# Fitting a minibinder to an exposed strand and its neighbours

This site mixes greasy side chains with polar ones and exposed backbone, spread over strands, loops and helices. Covering it displaces water, so a binder faces the problem of burying hydrocarbon without stranding hydrogen-bonding groups. The target is Sjogrens syndrome scleroderma autoantigen 1 from Thermoprotei, and the binder has 63 residues. All structures and outcomes here are computed predictions, not measurements.

Target sequence: MPEKVGKDYIRKMADLLKSGATMLSITCPKDKVPLFKLKTGEVICPVCGTRFYIVQSEAEHATVTASIALENLERNVVTKINQINELLSTLDASSVSKEMLESLKLWLEILEKIEMLRRAPRK

Starting binder: NEEDEGLSPEERLERMRRRRRRRILRGLGEELLEDEYEYWDGNNRVIRYRFRDGSTLWLIMVQ

Backbone model:
Amino acid sequence: MPEKVGKDYIRKMADLLKSGATMLSITCPKDKVPLFKLKTGEVICPVCGTRFYIVQSEAEHATVTASIALENLERNVVTKINQINELLSTLDASSVSKEMLESLKLWLEILEKIEMLRRAPRK
Amino acid sequence: NEEDEGLSPEERLERMRRRRRRRILRGLGEELLEDEYEYWDGNNRVIRYRFRDGSTLWLIMVQ
Repeated sequence: MPEKVGKDYIRKMADLLKSGATMLSITCPKDKVPLFKLKTGEVICPVCGTRFYIVQSEAEHATVTASIALENLERNVVTKINQINELLSTLDASSVSKEMLESLKLWLEILEKIEMLRRAPRK
Repeated sequence: NEEDEGLSPEERLERMRRRRRRRILRGLGEELLEDEYEYWDGNNRVIRYRFRDGSTLWLIMVQ
């Protein structure tokens, strides 16, 4: 059972190496397998797929932390927009309140600002 | 090396330190590991590796 699962991931690891990924000496805290740095620069665990960042300075640490915070905020905003959309799908147009529409408008504006911040060159 | 031409001594030293840290990350200096400390930084789980040459690496887990 564990040996069969390990063989599946050994093949995935080999495929990653063939694609140009680098096997790192640092292991996934959960799965205890080596992390892989892809040619894109992403660092992943081949077992759980968790994404990691590896940074070498406090300035890079702060930049990455801000990027992760924006990613998390965007995910939360999208969730709220989805919740409003689900409610809208159950309402006739005449039943939609002005407050609901204003709320949706504000959430969309927040999302737009997040996307602008995530695309801006970092300094 | 031609790439180092025009760099100050301080910039050259920092480039060397950065290259050394990359080698440690790839397993070429594991014996230099002095300390490993895991903590939460907000919602991010972070592992800090400190090496005997004074360098530091952070592994940041994206939730």

Each trial edits the parent sequence, meaning the best binder so far.

## Trial 1

Let's talk about Val46→Leu and Leu59→Asp. Val46 grazes target His61, while Leu59 nestles among target Ile26, Leu35, Phe52 and Ile54. The pair greatly hurts predicted binding, and no reliable pose emerges. Burying a carboxylate in that greasy patch is the likelier cause.

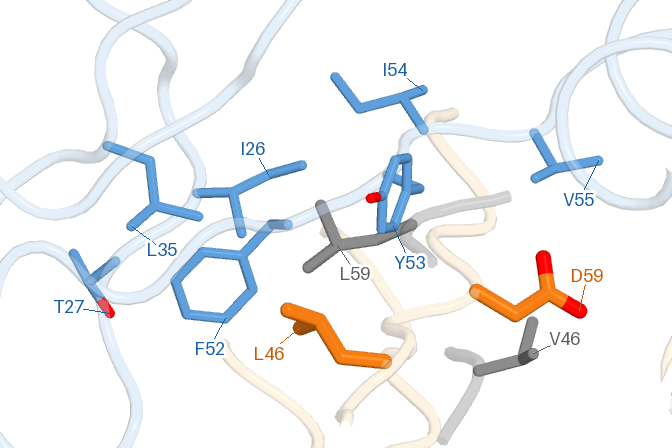
Leu59→Asp and Val46→Leu with target Ile26, Leu35, Phe52 and Ile54; old side chains are gray, new ones orange and target residues blue. Here and below, any dashes link polar atoms that lie close in one sampled model; the text counts only contacts that most of the models share.

## Trial 2

Leu57→Asp and Trp58→Phe alter neighbours: Leu57 touches target Gln56, and Trp58 spans target Val55 through Glu58, plus His61. Predicted binding after these edits: reduced. Phe58 keeps the backbone hydrogen bond to target Val55 but reaches only that residue and Ser57, while Asp57 makes glancing contact. The smaller ring probably covers too little.

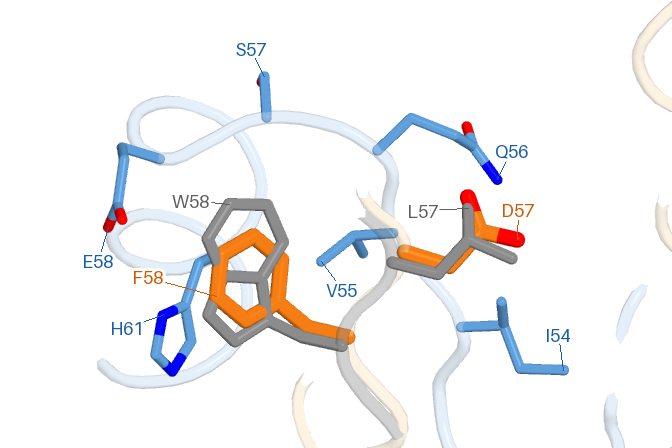
Trp58→Phe and Leu57→Asp with target Val55, Gln56 and His61.

## Trial 3

Ile60→Glu and Val62→Trp replace residues whose backbones pair with target Tyr53 and Arg51, respectively. Ile60 also meets target Val55, His61 and Val64. The edits are expected to weaken binding severely, and the model cannot place the binder reliably. Buried charge, excess bulk or both may disrupt the pairing.

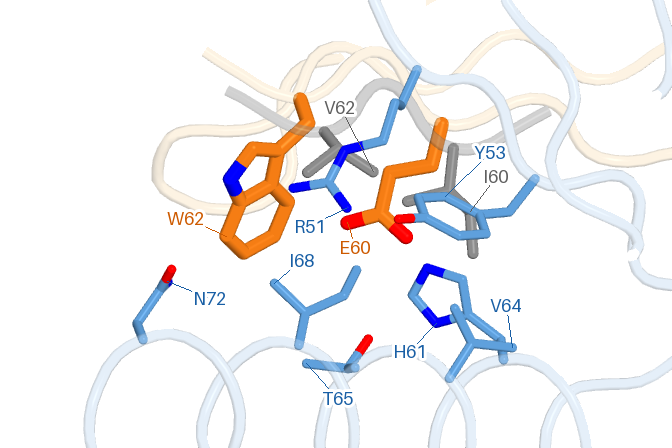
Ile60→Glu and Val62→Trp with target Arg51, Tyr53 and Val64.

## Trial 4

Leu57→Ala trims a contact with target Gln56, and Leu59→Ile reshapes the residue in the greasy patch. The variant's predicted binding underperforms the parent's. Ala57 only brushes the target, and Ile59 retains just target Ile26. Isoleucine branches nearer the backbone than leucine, so shape may matter alongside hydrophobicity.

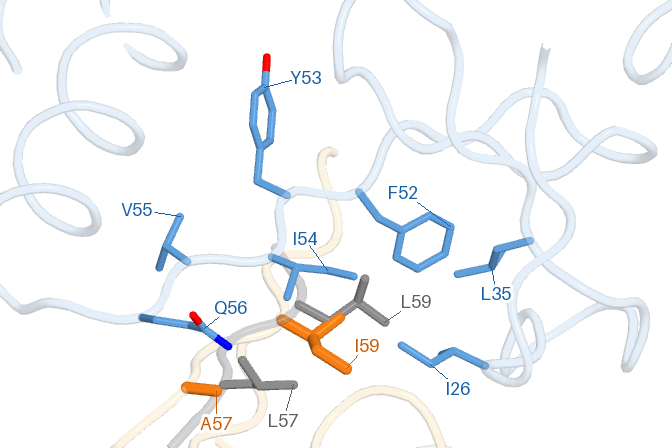
Leu59→Ile and Leu57→Ala with target Ile26, Phe52 and Gln56.

## Trial 5

Asp41→Leu removes a hydrogen bond to target His61, and Tyr49→Met replaces a ring resting on target Ile26. Assessed in the model, this binder falls far below the parent, without a dependable pose. Leucine's side chain cannot hydrogen-bond, but losing the tyrosine could also contribute.

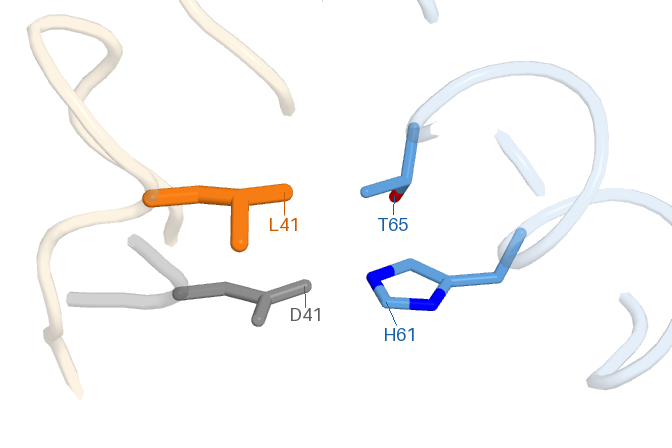
Asp41→Leu with target His61 and Thr65.

## Trial 6

Consider Gly27→Leu and Val62→Tyr. Gly27 skims target Ser25, and Val62 lies against target Arg51 and Tyr53. Together they badly hurt predicted binding, leaving the pose unresolved. A second aromatic at binder position 62 suggests crowding, though the loop may also need glycine's flexibility.

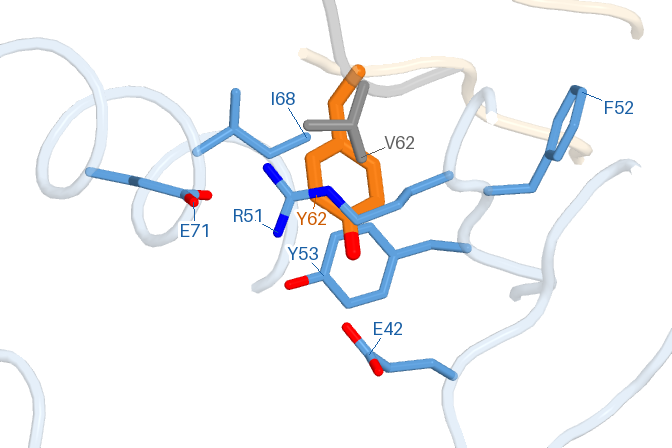
Val62→Tyr with target Arg51, Tyr53 and Ile68.

## Trial 7

Arg20→Val and Arg26→Phe change the binder's helix, where Arg20 has no stable target contact and Arg26 grazes target Thr22 and Ser25. Predicted binding after these edits: improved. Both carry forward into the new parent.

Val20 meets target Gln56, while Phe26 only brushes target Ser25. Binder Arg23 and Ile24 gain hydrogen bonds to that serine, and Ile24 settles against target Leu24. Thinning a crowded run of positive charges may help the helix seat itself, although neither edit is tested alone.

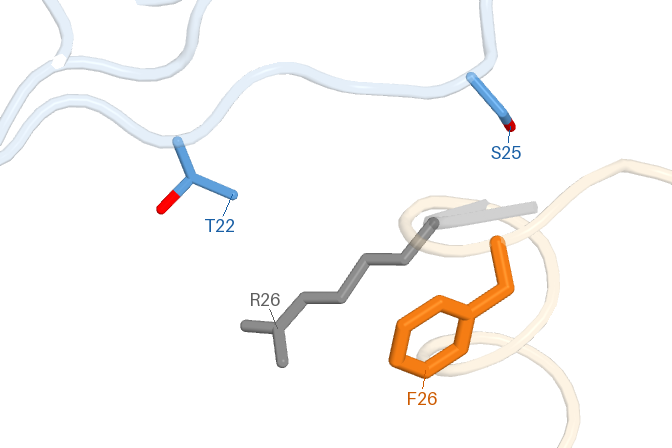
Arg26→Phe with target Thr22 and Ser25.

## Trial 8

Gly27→Leu returns, now with Met61→Phe. In this parent, Gly27's backbone hydrogen-bonds to target Ser25, and Met61 lies against target Thr50 and Phe52. The pair is expected to weaken binding sharply, and no trustworthy pose results. Leucine may strain the loop, or a rigid ring may not fit where methionine bends.

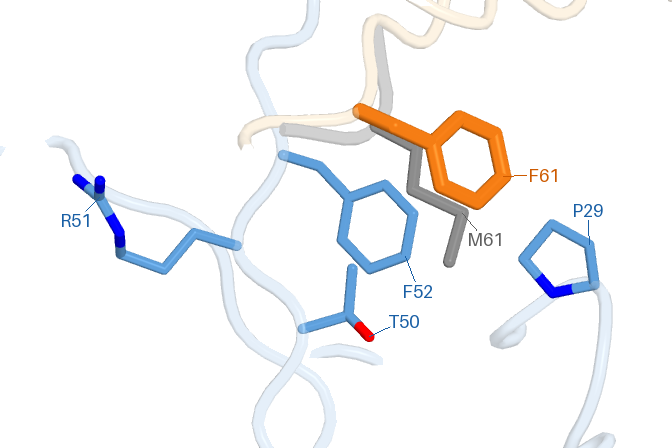
Met61→Phe with target Thr50 and Phe52.

## Trial 9

Leu25→Ser changes a light contact with target Thr22 through Ser25, and Leu57→Arg replaces a side chain now resting on target Ile26 and Ile54. The variant's modelled binding underperforms the parent's. The pose shifts, Ser25 of the binder has no lasting contact, and Arg57 meets target Gln56 instead. Losing hydrophobic cover plausibly loosens the fit.

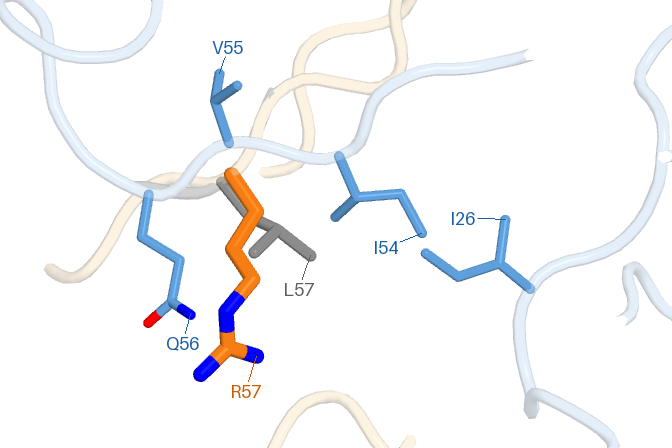
Leu57→Arg with target Ile26, Ile54 and Gln56.

## Trial 10

Gly27→Asn alters the loop residue bonded to target Ser25, and Val46→Thr changes one grazing target His61. Assessed computationally, the binder greatly underperforms the parent. Thr46 still grazes that histidine, but hydrogen bonds from binder positions 23, 24 and 27 to target Ser25 are lost. As with leucine, a side chain may hinder a turn that glycine makes easily.

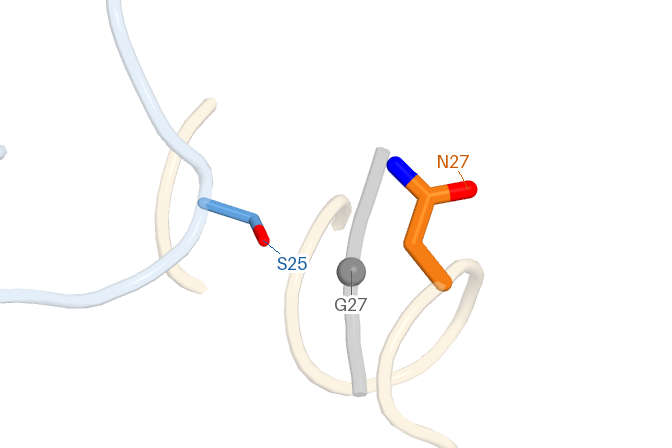
Gly27→Asn with target Ser25.

## Trial 11

Let's look at Tyr49→Arg and Leu59→Val. Tyr49 brushes target Ile26, while Leu59 contacts target Ile26, Pro29, Phe52 and Ile54. The pair hurts predicted binding. Arg49 remains marginal, Val59 reaches only target Phe52, and the pose moves. Like isoleucine, valine probably fills the patch poorly.

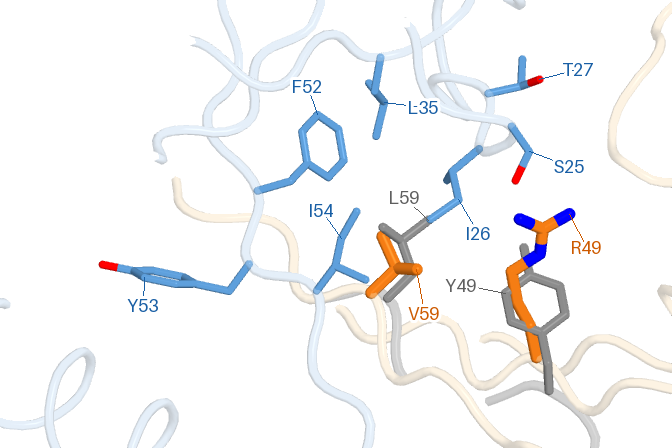
Leu59→Val and Tyr49→Arg with target Ile26, Phe52 and Ile54.

## Trial 12

Ile24→Met changes a residue touching target Leu24 and Ile54 and hydrogen-bonding to target Ser25. Asn44→Phe changes one against target Ile68. Predicted binding after these edits: greatly reduced. Met24 adds target Ile26 and Phe44 adds target Thr65, but hydrogen bonds from binder Arg23 and Asp41 disappear. Extra packing may not repay those losses, though the contacts hardly explain so large a drop.

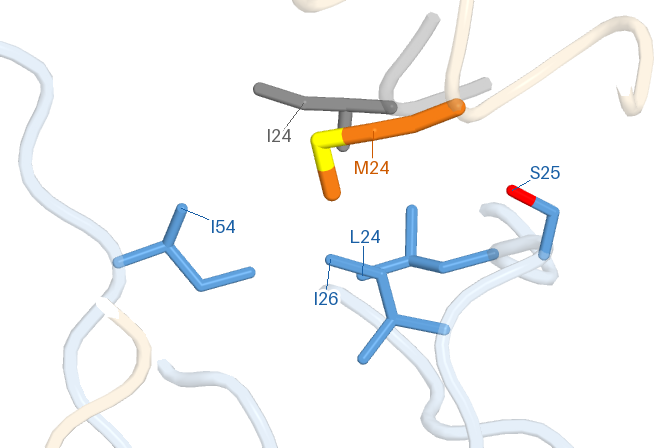
Ile24→Met with target Leu24, Ser25, Ile26 and Ile54.

## Trial 13

Tyr49→Val shortens a residue skimming target Ile26, and Met61→Ile replaces the one across target Thr50 and Phe52. These edits are expected to weaken binding. Val49 loses touch, Ile61 keeps only target Phe52, and several contacts from the binder's helix vanish. Methionine's flexible reach may suit this spot better.

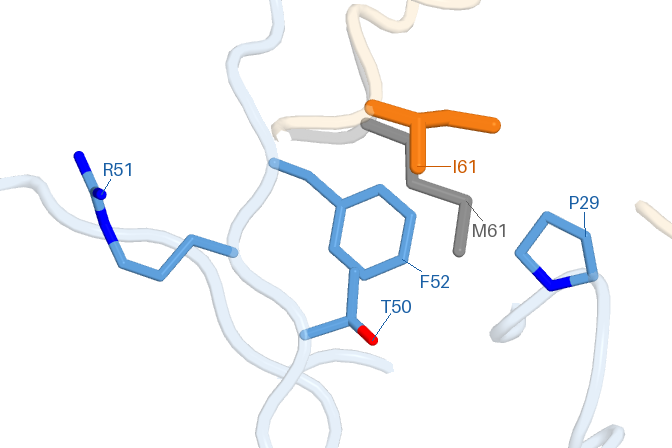
Met61→Ile with target Thr50 and Phe52.

## Trial 14

Asn44→Met and Met61→Asn swap side chains that touch target Ile68 and the target's Thr50 and Phe52, respectively. The variant's predicted binding falls far short of the parent's, with no credible pose. A short polar amide is probably a poor partner for target Phe52, although Met44 may share responsibility.

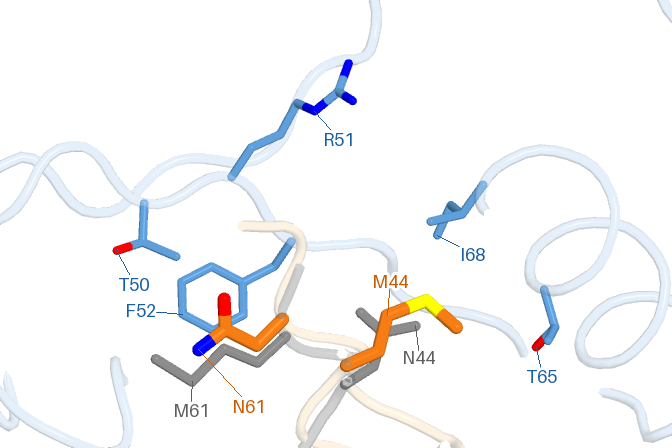
Met61→Asn and Asn44→Met with target Thr50, Phe52 and Ile68.

## Trial 15

Met16→Arg changes a helix residue without persistent target contact, and Leu28→Phe changes a loop residue brushing target Ser25 and Ile26. Assessed in the model, the binder outperforms the parent, and both edits carry forward. Arg16 just reaches target Gln56, Phe28 skims target Ile26, and binder Asp41 gains a hydrogen bond to target His61. Such light direct contacts explain little, so the benefit may be indirect.

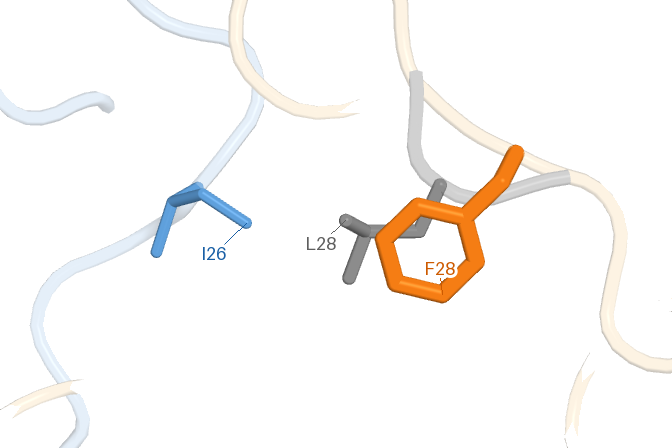
Leu28→Phe with target Ile26.

## Trial 16

Now take Val20→Arg and Arg21→Trp. Val20 rests on target Gln56, which Arg21 only grazes. The pair greatly hurts predicted binding. Arg20 keeps that contact and Trp21 brushes target Lys37, while binder Asp41 loses its bond to target His61. Restored charge or added bulk might unsettle the helix, but the contacts leave the cause unclear.

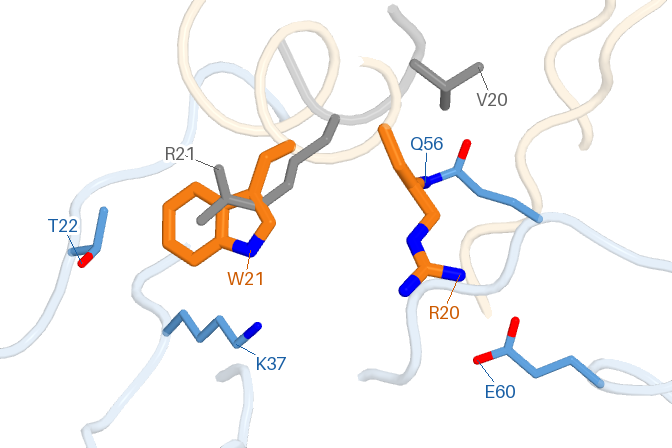
Val20→Arg and Arg21→Trp with target Lys37, Gln56 and Glu60.

## Trial 17

Ile24→Phe enlarges the residue against target Leu24 and Ile54, and Asp41→Tyr replaces the hydrogen-bonding partner of target His61 and Thr65. Predicted binding after these edits: reduced. Phe24 trades its packing partners for target Ile26 and loses backbone pairing with target Ser25. Tyr41 touches its old partners without hydrogen bonds. Both rings seem to sacrifice specific interactions.

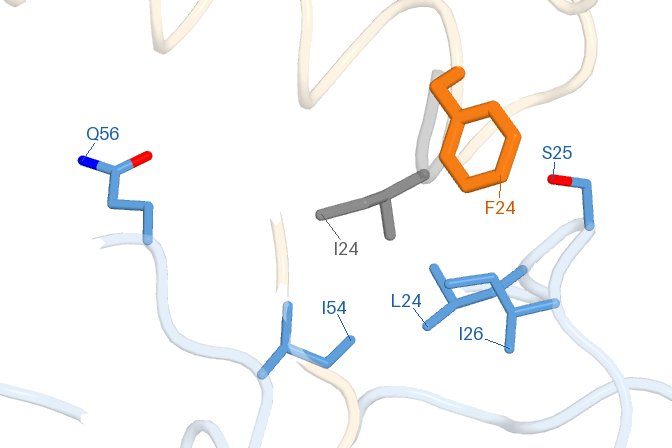
Ile24→Phe with target Leu24, Ser25, Ile26 and Ile54.

## Trial 18

Asp41→His again changes the partner of target His61 and Thr65, while Leu57→Trp enlarges a residue on target Ile54. The pair is expected to weaken binding. Trp57 adds target Ile26, but His41 makes contact without hydrogen bonding, and binder Ile60 slips off target Tyr53's side. As with leucine and tyrosine, losing the carboxylate at position 41 may be costly.

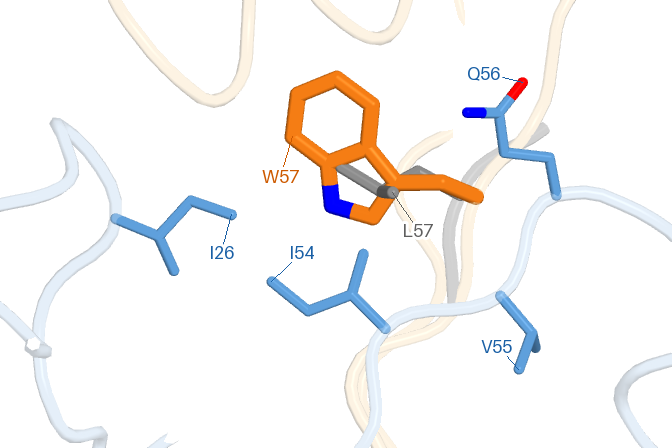
Leu57→Trp with target Ile26 and Ile54.

## Trial 19

Val20→Arg, at the contact with target Gln56, comes with Leu25→Asn, which lightly touches target Thr22 through Ser25. The variant's predicted binding greatly underperforms the parent's. Arg20 makes no sustained contact. Asn25 gains a backbone hydrogen bond to target Ser25, but binder Arg23 and Ile24 lose bonds there. The helix probably sits less well, and either edit could be responsible.

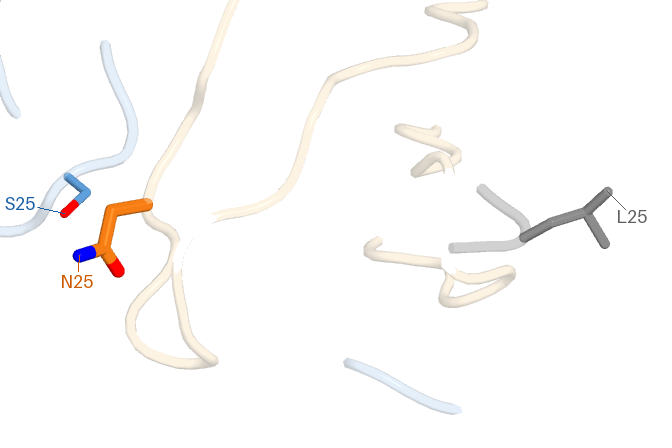
Leu25→Asn with target Ser25, the old binder overlaid on the new pose.

## The resulting binder

The best design comes from trial 15 and carries Met16→Arg, Arg20→Val, Arg26→Phe and Leu28→Phe. Its predicted binding is far better than the starting binder's, and its interface is modelled with confidence.

Final binder: NEEDEGLSPEERLERRRRRVRRRILFGFGEELLEDEYEYWDGNNRVIRYRFRDGSTLWLIMVQ

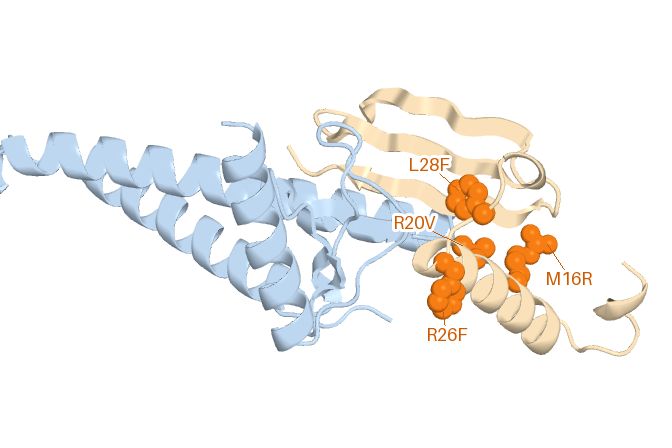
The final complex, with the target pale blue, the binder pale orange and side chains changed from the start as orange spheres.

## What this target wants

The predictions favor a binder strand whose positions 58, 60 and 62 pair with the backbone of target Val55, Tyr53 and Arg51. Along it, they favor broad Trp58, hydrophobic Ile60 and compact Val62. On the other face, Leu57 covers target Ile54, Leu59 fills the patch around target Ile26 and Phe52, and flexible Met61 reaches target Thr50 and Phe52.

Polar anchors also appear important. Binder Asp41 hydrogen-bonds to target His61 and Thr65, while Arg23, Ile24 and Gly27 hold target Ser25 through backbone hydrogen bonds. Small Asn44 sits against target Ile68. On the binder's helix, Val20 meets target Gln56, and Arg17 forms a salt bridge with target Glu60.

The predictions disfavor charge or early branching at binder position 59, aromatics at 62, arginine at 20, side chains in place of Gly27, and trading hydrogen bonds for bulk. Because every trial pairs edits, these single-position preferences remain inferences. The gains in predicted binding come from the helix and adjoining loop, with the paired strand left intact.